Client: An arginine stands out on the target's last helix, just ahead of a pair of leucines. The target is succinate dehydrogenase assembly factor 2 from Roseobacteraceae, possibly one domain of it, and the binder is a nanobody.

Target: MTNVSDNEARLKRARMRSMRRGIKEMDLILVAYCEARLTTMDPATLTQYESLLNENDQDLYQWVSGQAEAPETLQTMVADIRSVALLATGGVGLRG

Starting nanobody: QVQLQESGGGLVQAGGSLRLSCAASGSTSSILATGWYRQAPGKEREFVAGITSLGATKYADSVKGRFTISRDNDTVYLQMNSLKPEDTAVYYCAALTTEYRGPELEFNYWGQGTQVTVSS

The two are predicted to dock like this:
């Protein structure tokens, strides 16, 4: 049986993967999202987040900025990430 | 596509309370986030509070603990308690929608504003 320490390990890994991206903007976006959501994710949502973290940073950034549509399976989560990122910047935008 | 109408502003004594409303109409299912901004004369517009369609909130440090943002369907409320004269400003509602396309995230719809005046 999986114990509580396995869930804690998943959360720690997801947090580390969120803050260590190949693009600085994605670091900032995903750190803000983790602060807003990670500890309250149910297991299905966490599995979906782990899937999103497997995507490359260029694709993620295009989706979050609205420059391209996310895959259907990720569209709801990407929309949530976009809204949290906007609030984290106070609506000024990530660059500039 | 989306129209925003603020209400609830007015004159109040320091220490008092006001509740602002932002009623959205049009393609409201496309709204991802709603925020409140304020601008005092001669100052830059500043973020006050925001709420996402799924319920995450954010507050400026200057209002944390005194203001509460909430949402009921297509209306977003800003409850303002323990008001201070420095809270005097025009308050604007803004929305981010799914149709926004740009290299930077920005609110793409804005209301006309409602005046809040806090007297000493």
């Amino acid at each position: 049986m999986t114990n509580v320490s396995d869930n804690e390990a998943r959360l720690k890994r997801a947090r580390m993967r969120s803050m260590r991206r190949g693009i600085k903007e994605m670091d900032l976006i995903l750190v803000a999202y983790c602060e807003a959501r990670l500890t309250t994710m149910d297991p299905a949502t966490l599995t979906q987040y782990e899937s999103l973290l497997n995507e490359n940073d260029q694709d993620l950034y295009q989706w979050v900025s609205g420059q391209a549509e996310a895959p259907e399976t990720l569209q709801t989560m990407v929309a949530d990430i976009r809204s949290v990122a906007l609030l984290a910047t106070g609506g000024v935008g990530l660059r500039g | 596509q989306v129209q925003l109408q603020e209400s609830g502003g007015g004159l109040v004594q320091a220490g008092g309370s006001l509740r602002l409303s932002c009623a959205a109409s049009g393609s409201t299912s496309s709204i991802l986030a709603t925020g409140w901004y304020r601008q005092a004369p001669g100052k830059e517009r500043e973020f006050v509070a925001g709420i996402t369609s799924l319920g995450a909130t954010k507050y400026a440090d200057s209002v944390k603990g005194r203001f509460t943002i909430s949402r009921d369907n297509d209306t977003v409320y800003l409850q303002m308690n323990s008001l201070k004269p420095e809270d005097t400003a025009v308050y604007y509602c803004a929305a981010l929608t799914t149709e926004y396309r740009g290299p930077e995230l920005e609110f793409n719809y804005w209301g006309q504003g409602t005046q809040v005046t806090v007297s000493s």

Consultant: All structures and changes in binding here are predictions, not measurements. Numbering runs sequentially along each chain, without an antibody scheme. That arginine is the target's Arg82, and the leucines are Leu86 and Leu87. Substitutions are always in the binder, and the residues they touch are the target's. Each variant is compared with the working design, the best so far.

Client: Take Leu54Glu in CDR2, where the leucine packs on Asp80.

Consultant: The predicted effect is neutral, so the starting design stays. Glutamate only grazes Arg37 and Asp80. Attraction to one may offset repulsion from the other.

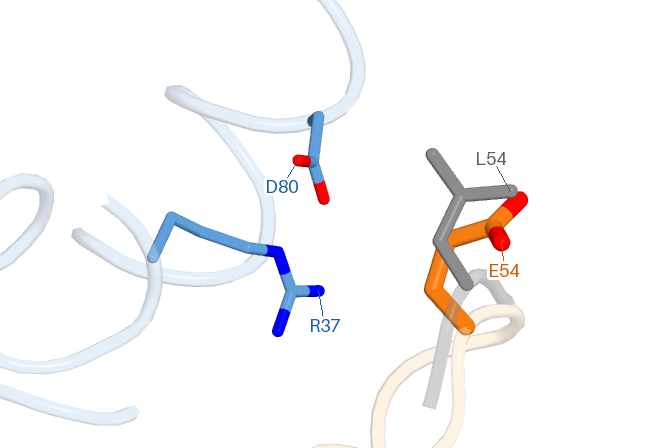
Leu54Glu beside Arg37 and Asp80, with the old side chain gray, the new one orange and target residues blue. Here and below, any dashes link polar atoms that lie close in one sampled model; the description keeps to bonds found in a majority of the models.

Client: What about Leu32Tyr, Gly50Trp and Thr52Asn? Leu32 rests on Ala79, Gly50 grazes Leu87, and Thr52 meets Ser83 and Leu87.

Consultant: That is a large predicted loss, with no reliable pose. Tryptophan may not fit where glycine sat, but the three effects cannot be separated.

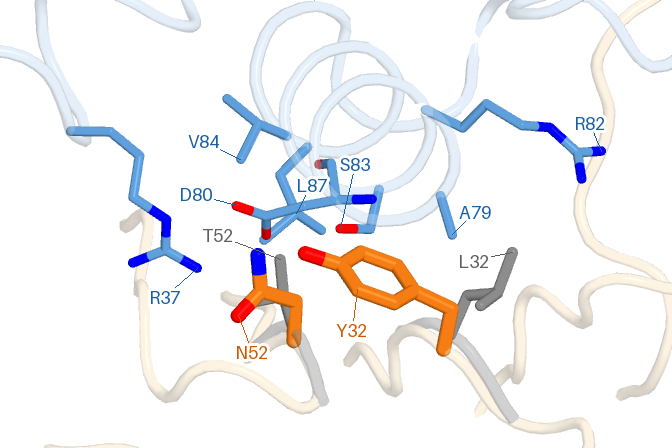
Leu32Tyr and Thr52Asn, laid onto the earlier pose near Ala79, Ser83 and Leu87.

Client: And Leu54Arg with Lys58Tyr? The leucine lies against Asp80, the lysine against Leu87.

Consultant: The predicted effect is positive, and this becomes the working design. Arg54 forms a salt bridge with Asp80, despite the like charge of nearby Arg37. Tyr58 covers Leu87 and Ala88, a nonpolar patch that plausibly suits a ring. Either substitution could be responsible.

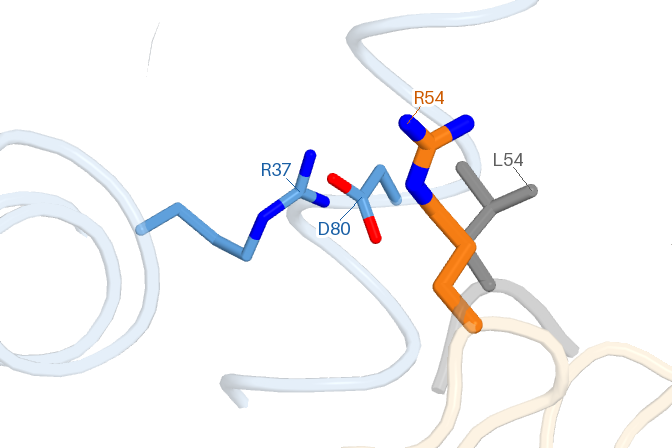
Leu54Arg with Arg37 and Asp80.

Client: How about Gly50Asp, Ile51Leu and Pro103Arg? The first two positions brush Leu87, and the proline, in CDR3, brushes Ser65 and Gln67.

Consultant: A large predicted loss follows, and the complex cannot be placed with confidence. Putting aspartate's charge beside a leucine is one possible cause.

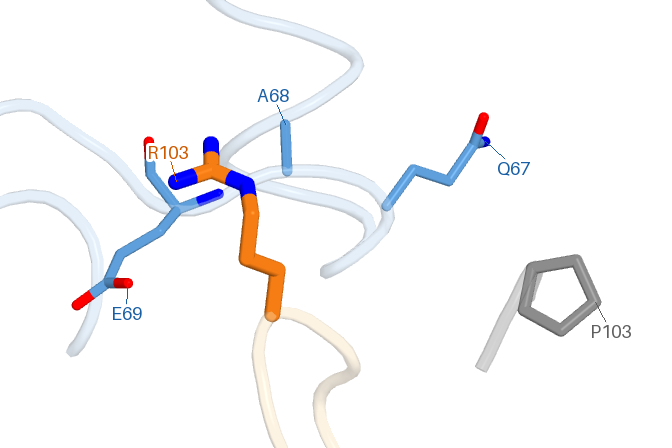
Pro103Arg, laid onto the earlier pose near Gln67, Ala68 and Glu69.

Client: Consider Arg54Gly with Tyr58His. Arg54 pairs with Asp80, and Tyr58 covers Leu87 and Ala88.

Consultant: The predicted effect is strongly negative. Gly54 loses the salt bridge and hardly reaches Arg37. His58 keeps the same partners, but is smaller and more polar. Both probably cover the target less well.

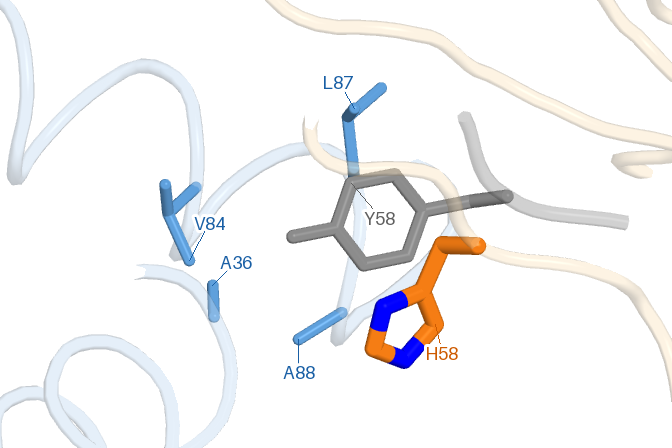
Tyr58His with Val84, Leu87 and Ala88.

Client: In CDR3, what of Leu96Gly, Thr97Trp and Tyr100Leu? Leu96 packs on Leu86, Thr97 skims Arg82, and Tyr100 has a backbone hydrogen bond to Arg82.

Consultant: They bring a large predicted loss and no dependable pose. Removing leucine's packing while adding bulk next door may disturb the loop.

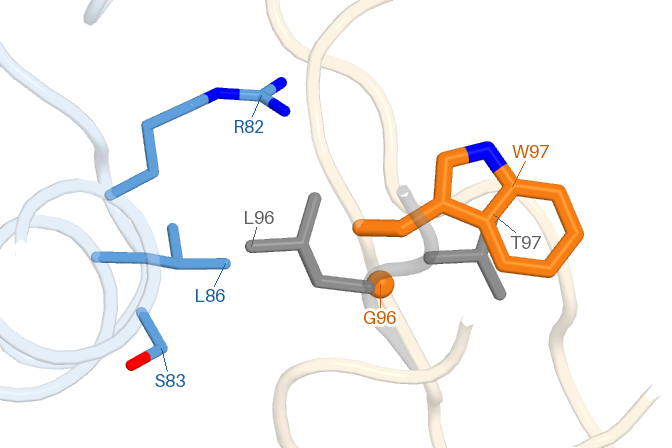
Leu96Gly and Thr97Trp, laid onto the earlier pose near Arg82, Ser83 and Leu86.

Client: And Arg101Trp alone? The arginine lightly touches Gly66 and Glu69.

Consultant: It is a predicted loss. Tryptophan packs on Ala68 and Glu69, but the binder's framework gives up Tyr37's hydrogen bond to the Gly91 backbone and Phe47's contact with Leu87. The new packing may shift the binder at their expense.

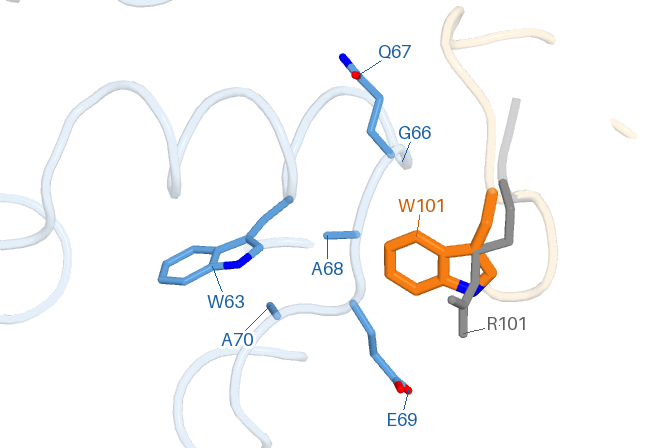
Arg101Trp with Gly66, Ala68 and Glu69.

Client: What happens with Gly50Pro, Thr52Ser and Leu105Arg? Gly50 is near Leu87, Thr52 rests on Ser83, and Leu105 packs on Arg82, Ala85 and Leu86.

Consultant: The predicted loss is large, and the pose is uncertain. Arginine at 105 would bring charge onto nonpolar surface beside Arg82, while proline could distort the binder's strand.

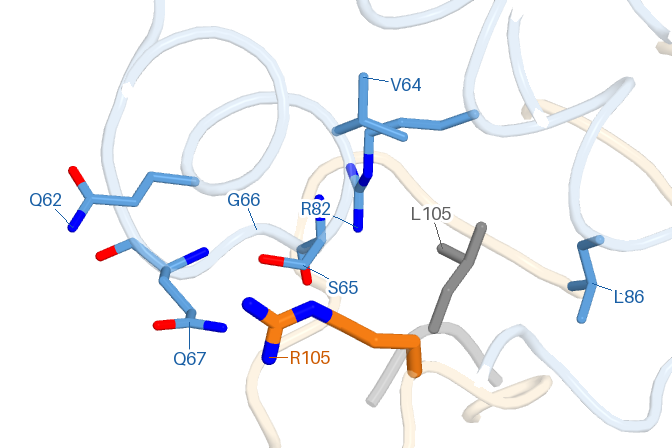
Leu105Arg, laid onto the earlier pose near Ser65, Arg82 and Leu86.

Client: Take Ala33Met, Arg101Ser and Glu106Met. Ala33 sits against Ser83 and Leu87, Arg101 grazes Gly66 and Glu69, and Glu106 grazes Leu86.

Consultant: The predicted effect is heavily negative, with no trustworthy pose. Alanine already reaches the helix, so methionine might crowd it, though that substitution is not isolated.

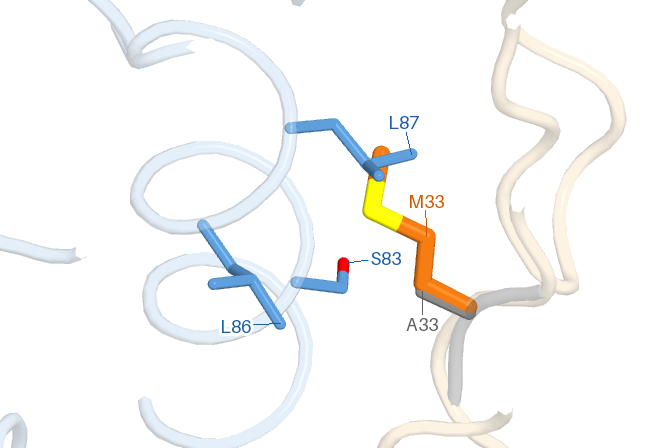
Ala33Met, laid onto the earlier pose near Ser83, Leu86 and Leu87.

Client: What about Leu96Val with Tyr100His? These residues provide packing on Leu86 and the backbone bond to Arg82.

Consultant: The pair gives a large predicted loss. Val96 still meets Leu86, but His100 loses the bond and only skims Ser65 and Gly66. The binder's Phe47 also leaves Leu87. The smaller side chains may support the loop less well.

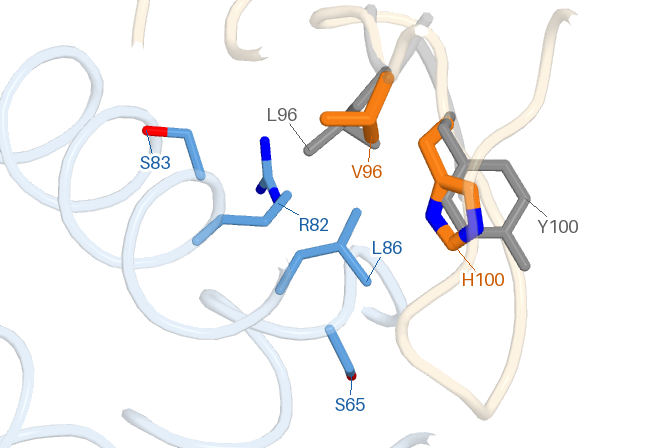
Leu96Val and Tyr100His with Ser65, Arg82 and Leu86.

Client: And Pro103Lys, where proline just brushes Ser65 and Gln67?

Consultant: That is a predicted gain, and it is carried forward. Lysine only grazes Tyr61, Ser65, Gln67 and Leu94, and some packing elsewhere disappears, so the contacts do not explain it. Removing proline may let the backbone settle differently.

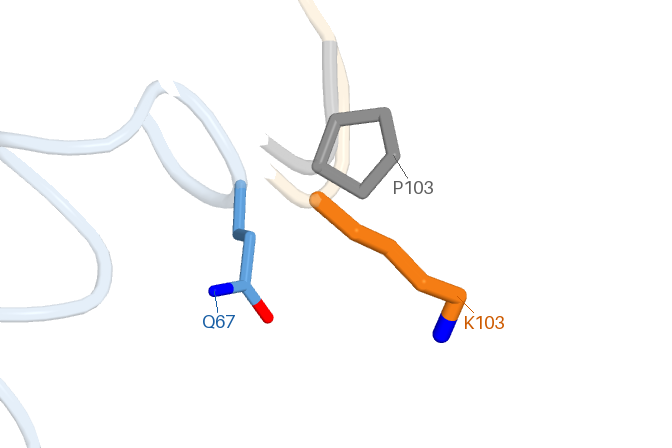
Pro103Lys beside Gln67.

Client: Consider Ala56Met, Glu106Arg and Phe107Trp. Ala56 hardly reaches Arg37, Glu106 skims Leu86, and Phe107 packs on Leu86, Leu87 and Gly91.

Consultant: Together their predicted effect is positive, and all enter the working design. Met56 reaches Ala36, Arg37 and Val84, Trp107 covers both leucines, and Arg106 still only skims Leu86. Added nonpolar packing may outweigh the loss of the binder's Tyr100 bond to Arg82, but no substitution earns the credit alone.

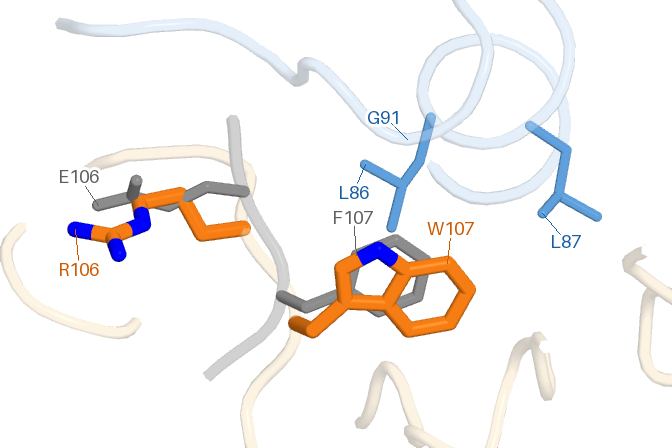
Phe107Trp and Glu106Arg with Leu86, Leu87 and Gly91.

Client: How do Gly50Asp, Tyr100Ile and Leu105Pro fare? Gly50 borders Leu87, and Tyr100 packs on Gly66 and Arg82. Leu105 meets Arg82, Leu86 and Leu94, and bonds backbone to backbone with Ser65 and Leu94.

Consultant: They produce a large predicted loss, without a convincing pose. Proline lacks the amide hydrogen that such backbone pairing uses. Gly50 is also replaced again, so the blame remains uncertain.

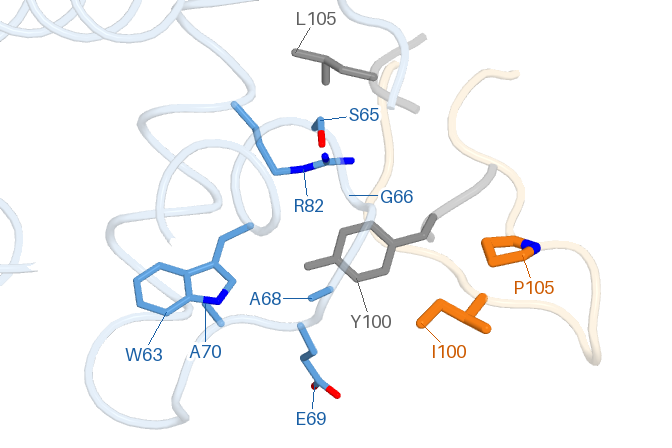
Leu105Pro and Tyr100Ile, laid onto the earlier pose near Ser65, Gly66 and Arg82.

Client: What of Ile51Leu, Thr52Ala and Arg54Ile? Ile51 grazes Leu87, Thr52 rests on Ser83, and Arg54 bridges to Asp80 beside Arg37.

Consultant: The result is a predicted gain, and all three are kept. Leu51 and Ala52 make only light contact, while Ile54 packs on Tyr33, Asp80 and Val84. The binder's Met56 shifts from Ala36 and Arg37 toward Leu87 and Ala88. The salt bridge appears dispensable, perhaps because isoleucine offers packing without repelling Arg37.

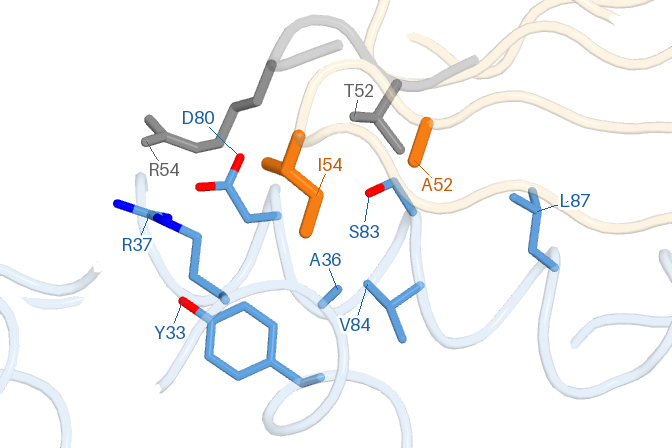
Arg54Ile and Thr52Ala with Tyr33, Asp80, Ser83 and Val84.

Client: And Tyr100Leu, Lys103Thr and Leu105Phe? Tyr100 rests on Gly66. Lys103 meets Gln67 and bonds to the Gly96 backbone. Leu105 pairs with the Ser65 and Leu94 backbones and packs on Arg82, Ala85, Leu86 and Gly93.

Consultant: The predicted effect is negative. Leu100 only grazes Arg82, Thr103 only grazes Gly66, and Phe105 keeps just Leu86. Those backbone bonds vanish, suggesting that the loop no longer sits closely against the target.

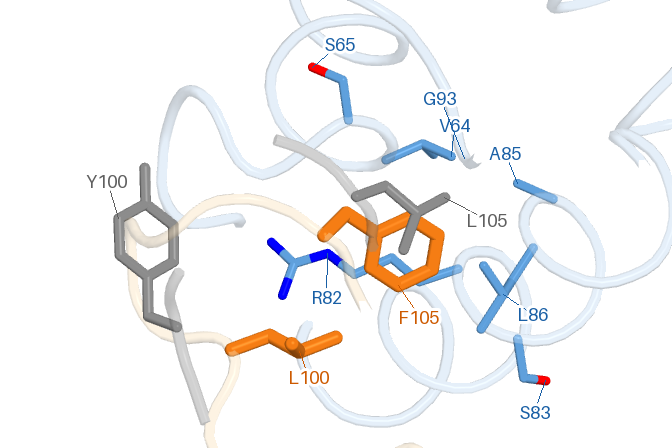
Leu105Phe and Tyr100Leu with Ser65, Arg82, Ala85 and Leu86.

Client: Take Tyr58Phe with Gly102Asn. Tyr58 lies on Leu87 and Gly90, and Gly102 brushes Gly66.

Consultant: Here the predicted loss is large. Phe58 meets Ala32, Val84, Leu87 and Ala88, and Asn102 meets Glu69. However, the binder's Met56 leaves Val84 and Leu87, and its Phe47 leaves Gly91. The new contacts may displace more useful ones.

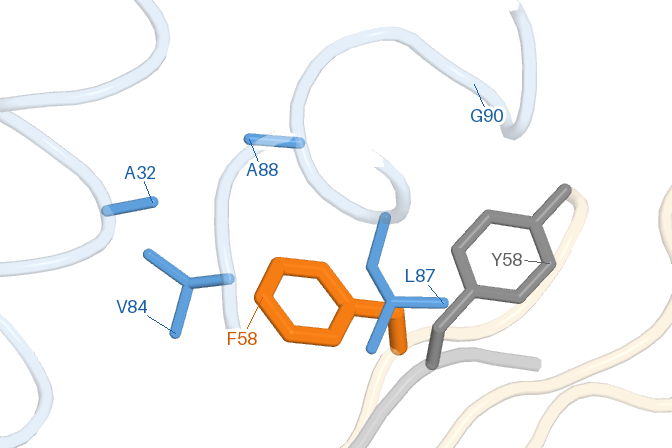
Tyr58Phe with Ala32, Val84, Leu87, Ala88 and Gly90.

Client: And Tyr58Phe with Arg106Lys? Tyr58 has those same starting contacts, and Arg106 hydrogen-bonds to the Val92 backbone.

Consultant: It comes out as a predicted loss. Lys106 lacks that bond, and Phe58 trades Gly90 for Ala88. Again the binder's Met56 leaves Leu87 and its Phe47 leaves Gly91. The repeated shift suggests that tyrosine helps position this face, although neither variant isolates it.

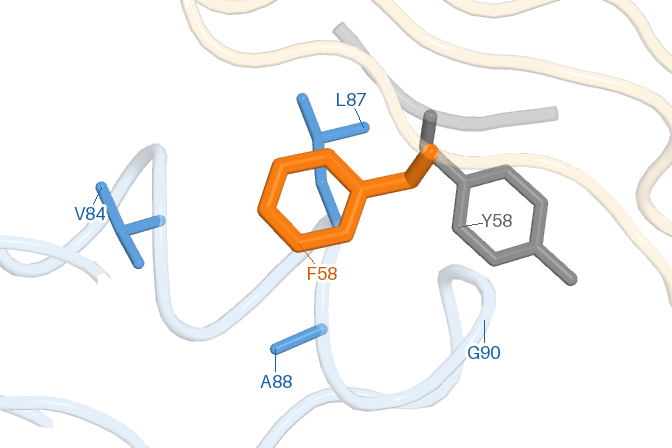
Tyr58Phe with Val84, Leu87, Ala88 and Gly90.

Client: Which design is best overall?

Consultant: The working design reached with Ile51Leu, Thr52Ala and Arg54Ile, which also carries Ala56Met, Lys58Tyr, Pro103Lys, Glu106Arg and Phe107Trp. It shows a large predicted gain over the start, and its interface is modelled with confidence.

Final nanobody: QVQLQESGGGLVQAGGSLRLSCAASGSTSSILATGWYRQAPGKEREFVAGLASIGMTYYADSVKGRFTISRDNDTVYLQMNSLKPEDTAVYYCAALTTEYRGKELRWNYWGQGTQVTVSS

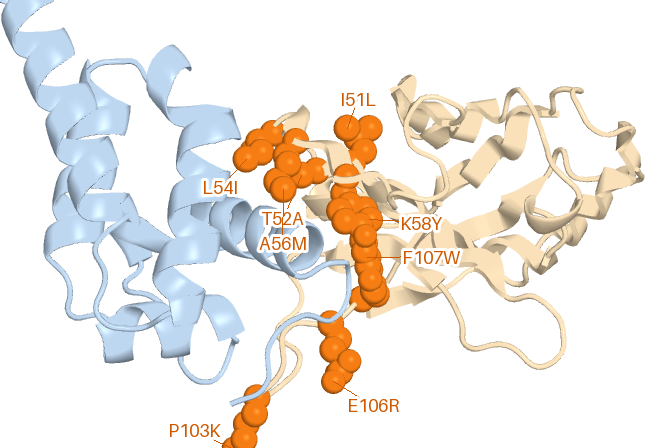
The final complex, with the target pale blue, the binder pale orange and side chains that differ from the start as orange spheres.

Client: What does this target want from a binder?

Consultant: The predictions favor nonpolar cover along its last helix. In the binder, that means isoleucine at 54 and methionine at 56 around Val84, tyrosine at 58 on Leu87, and Leu96, Leu105 and Trp107 around Leu86. They also favor hydrogen bonds to the target's loops, from the backbone of binder positions 103 to 105, with lysine preferred to proline at 103, and from Arg106 and framework Tyr37.

They argue against tryptophan at binder position 101 and, less certainly, against shrinking Leu96 or replacing Gly50, Tyr58, Tyr100 or Leu105. Every variant altering those residues is a predicted loss, though each includes other substitutions.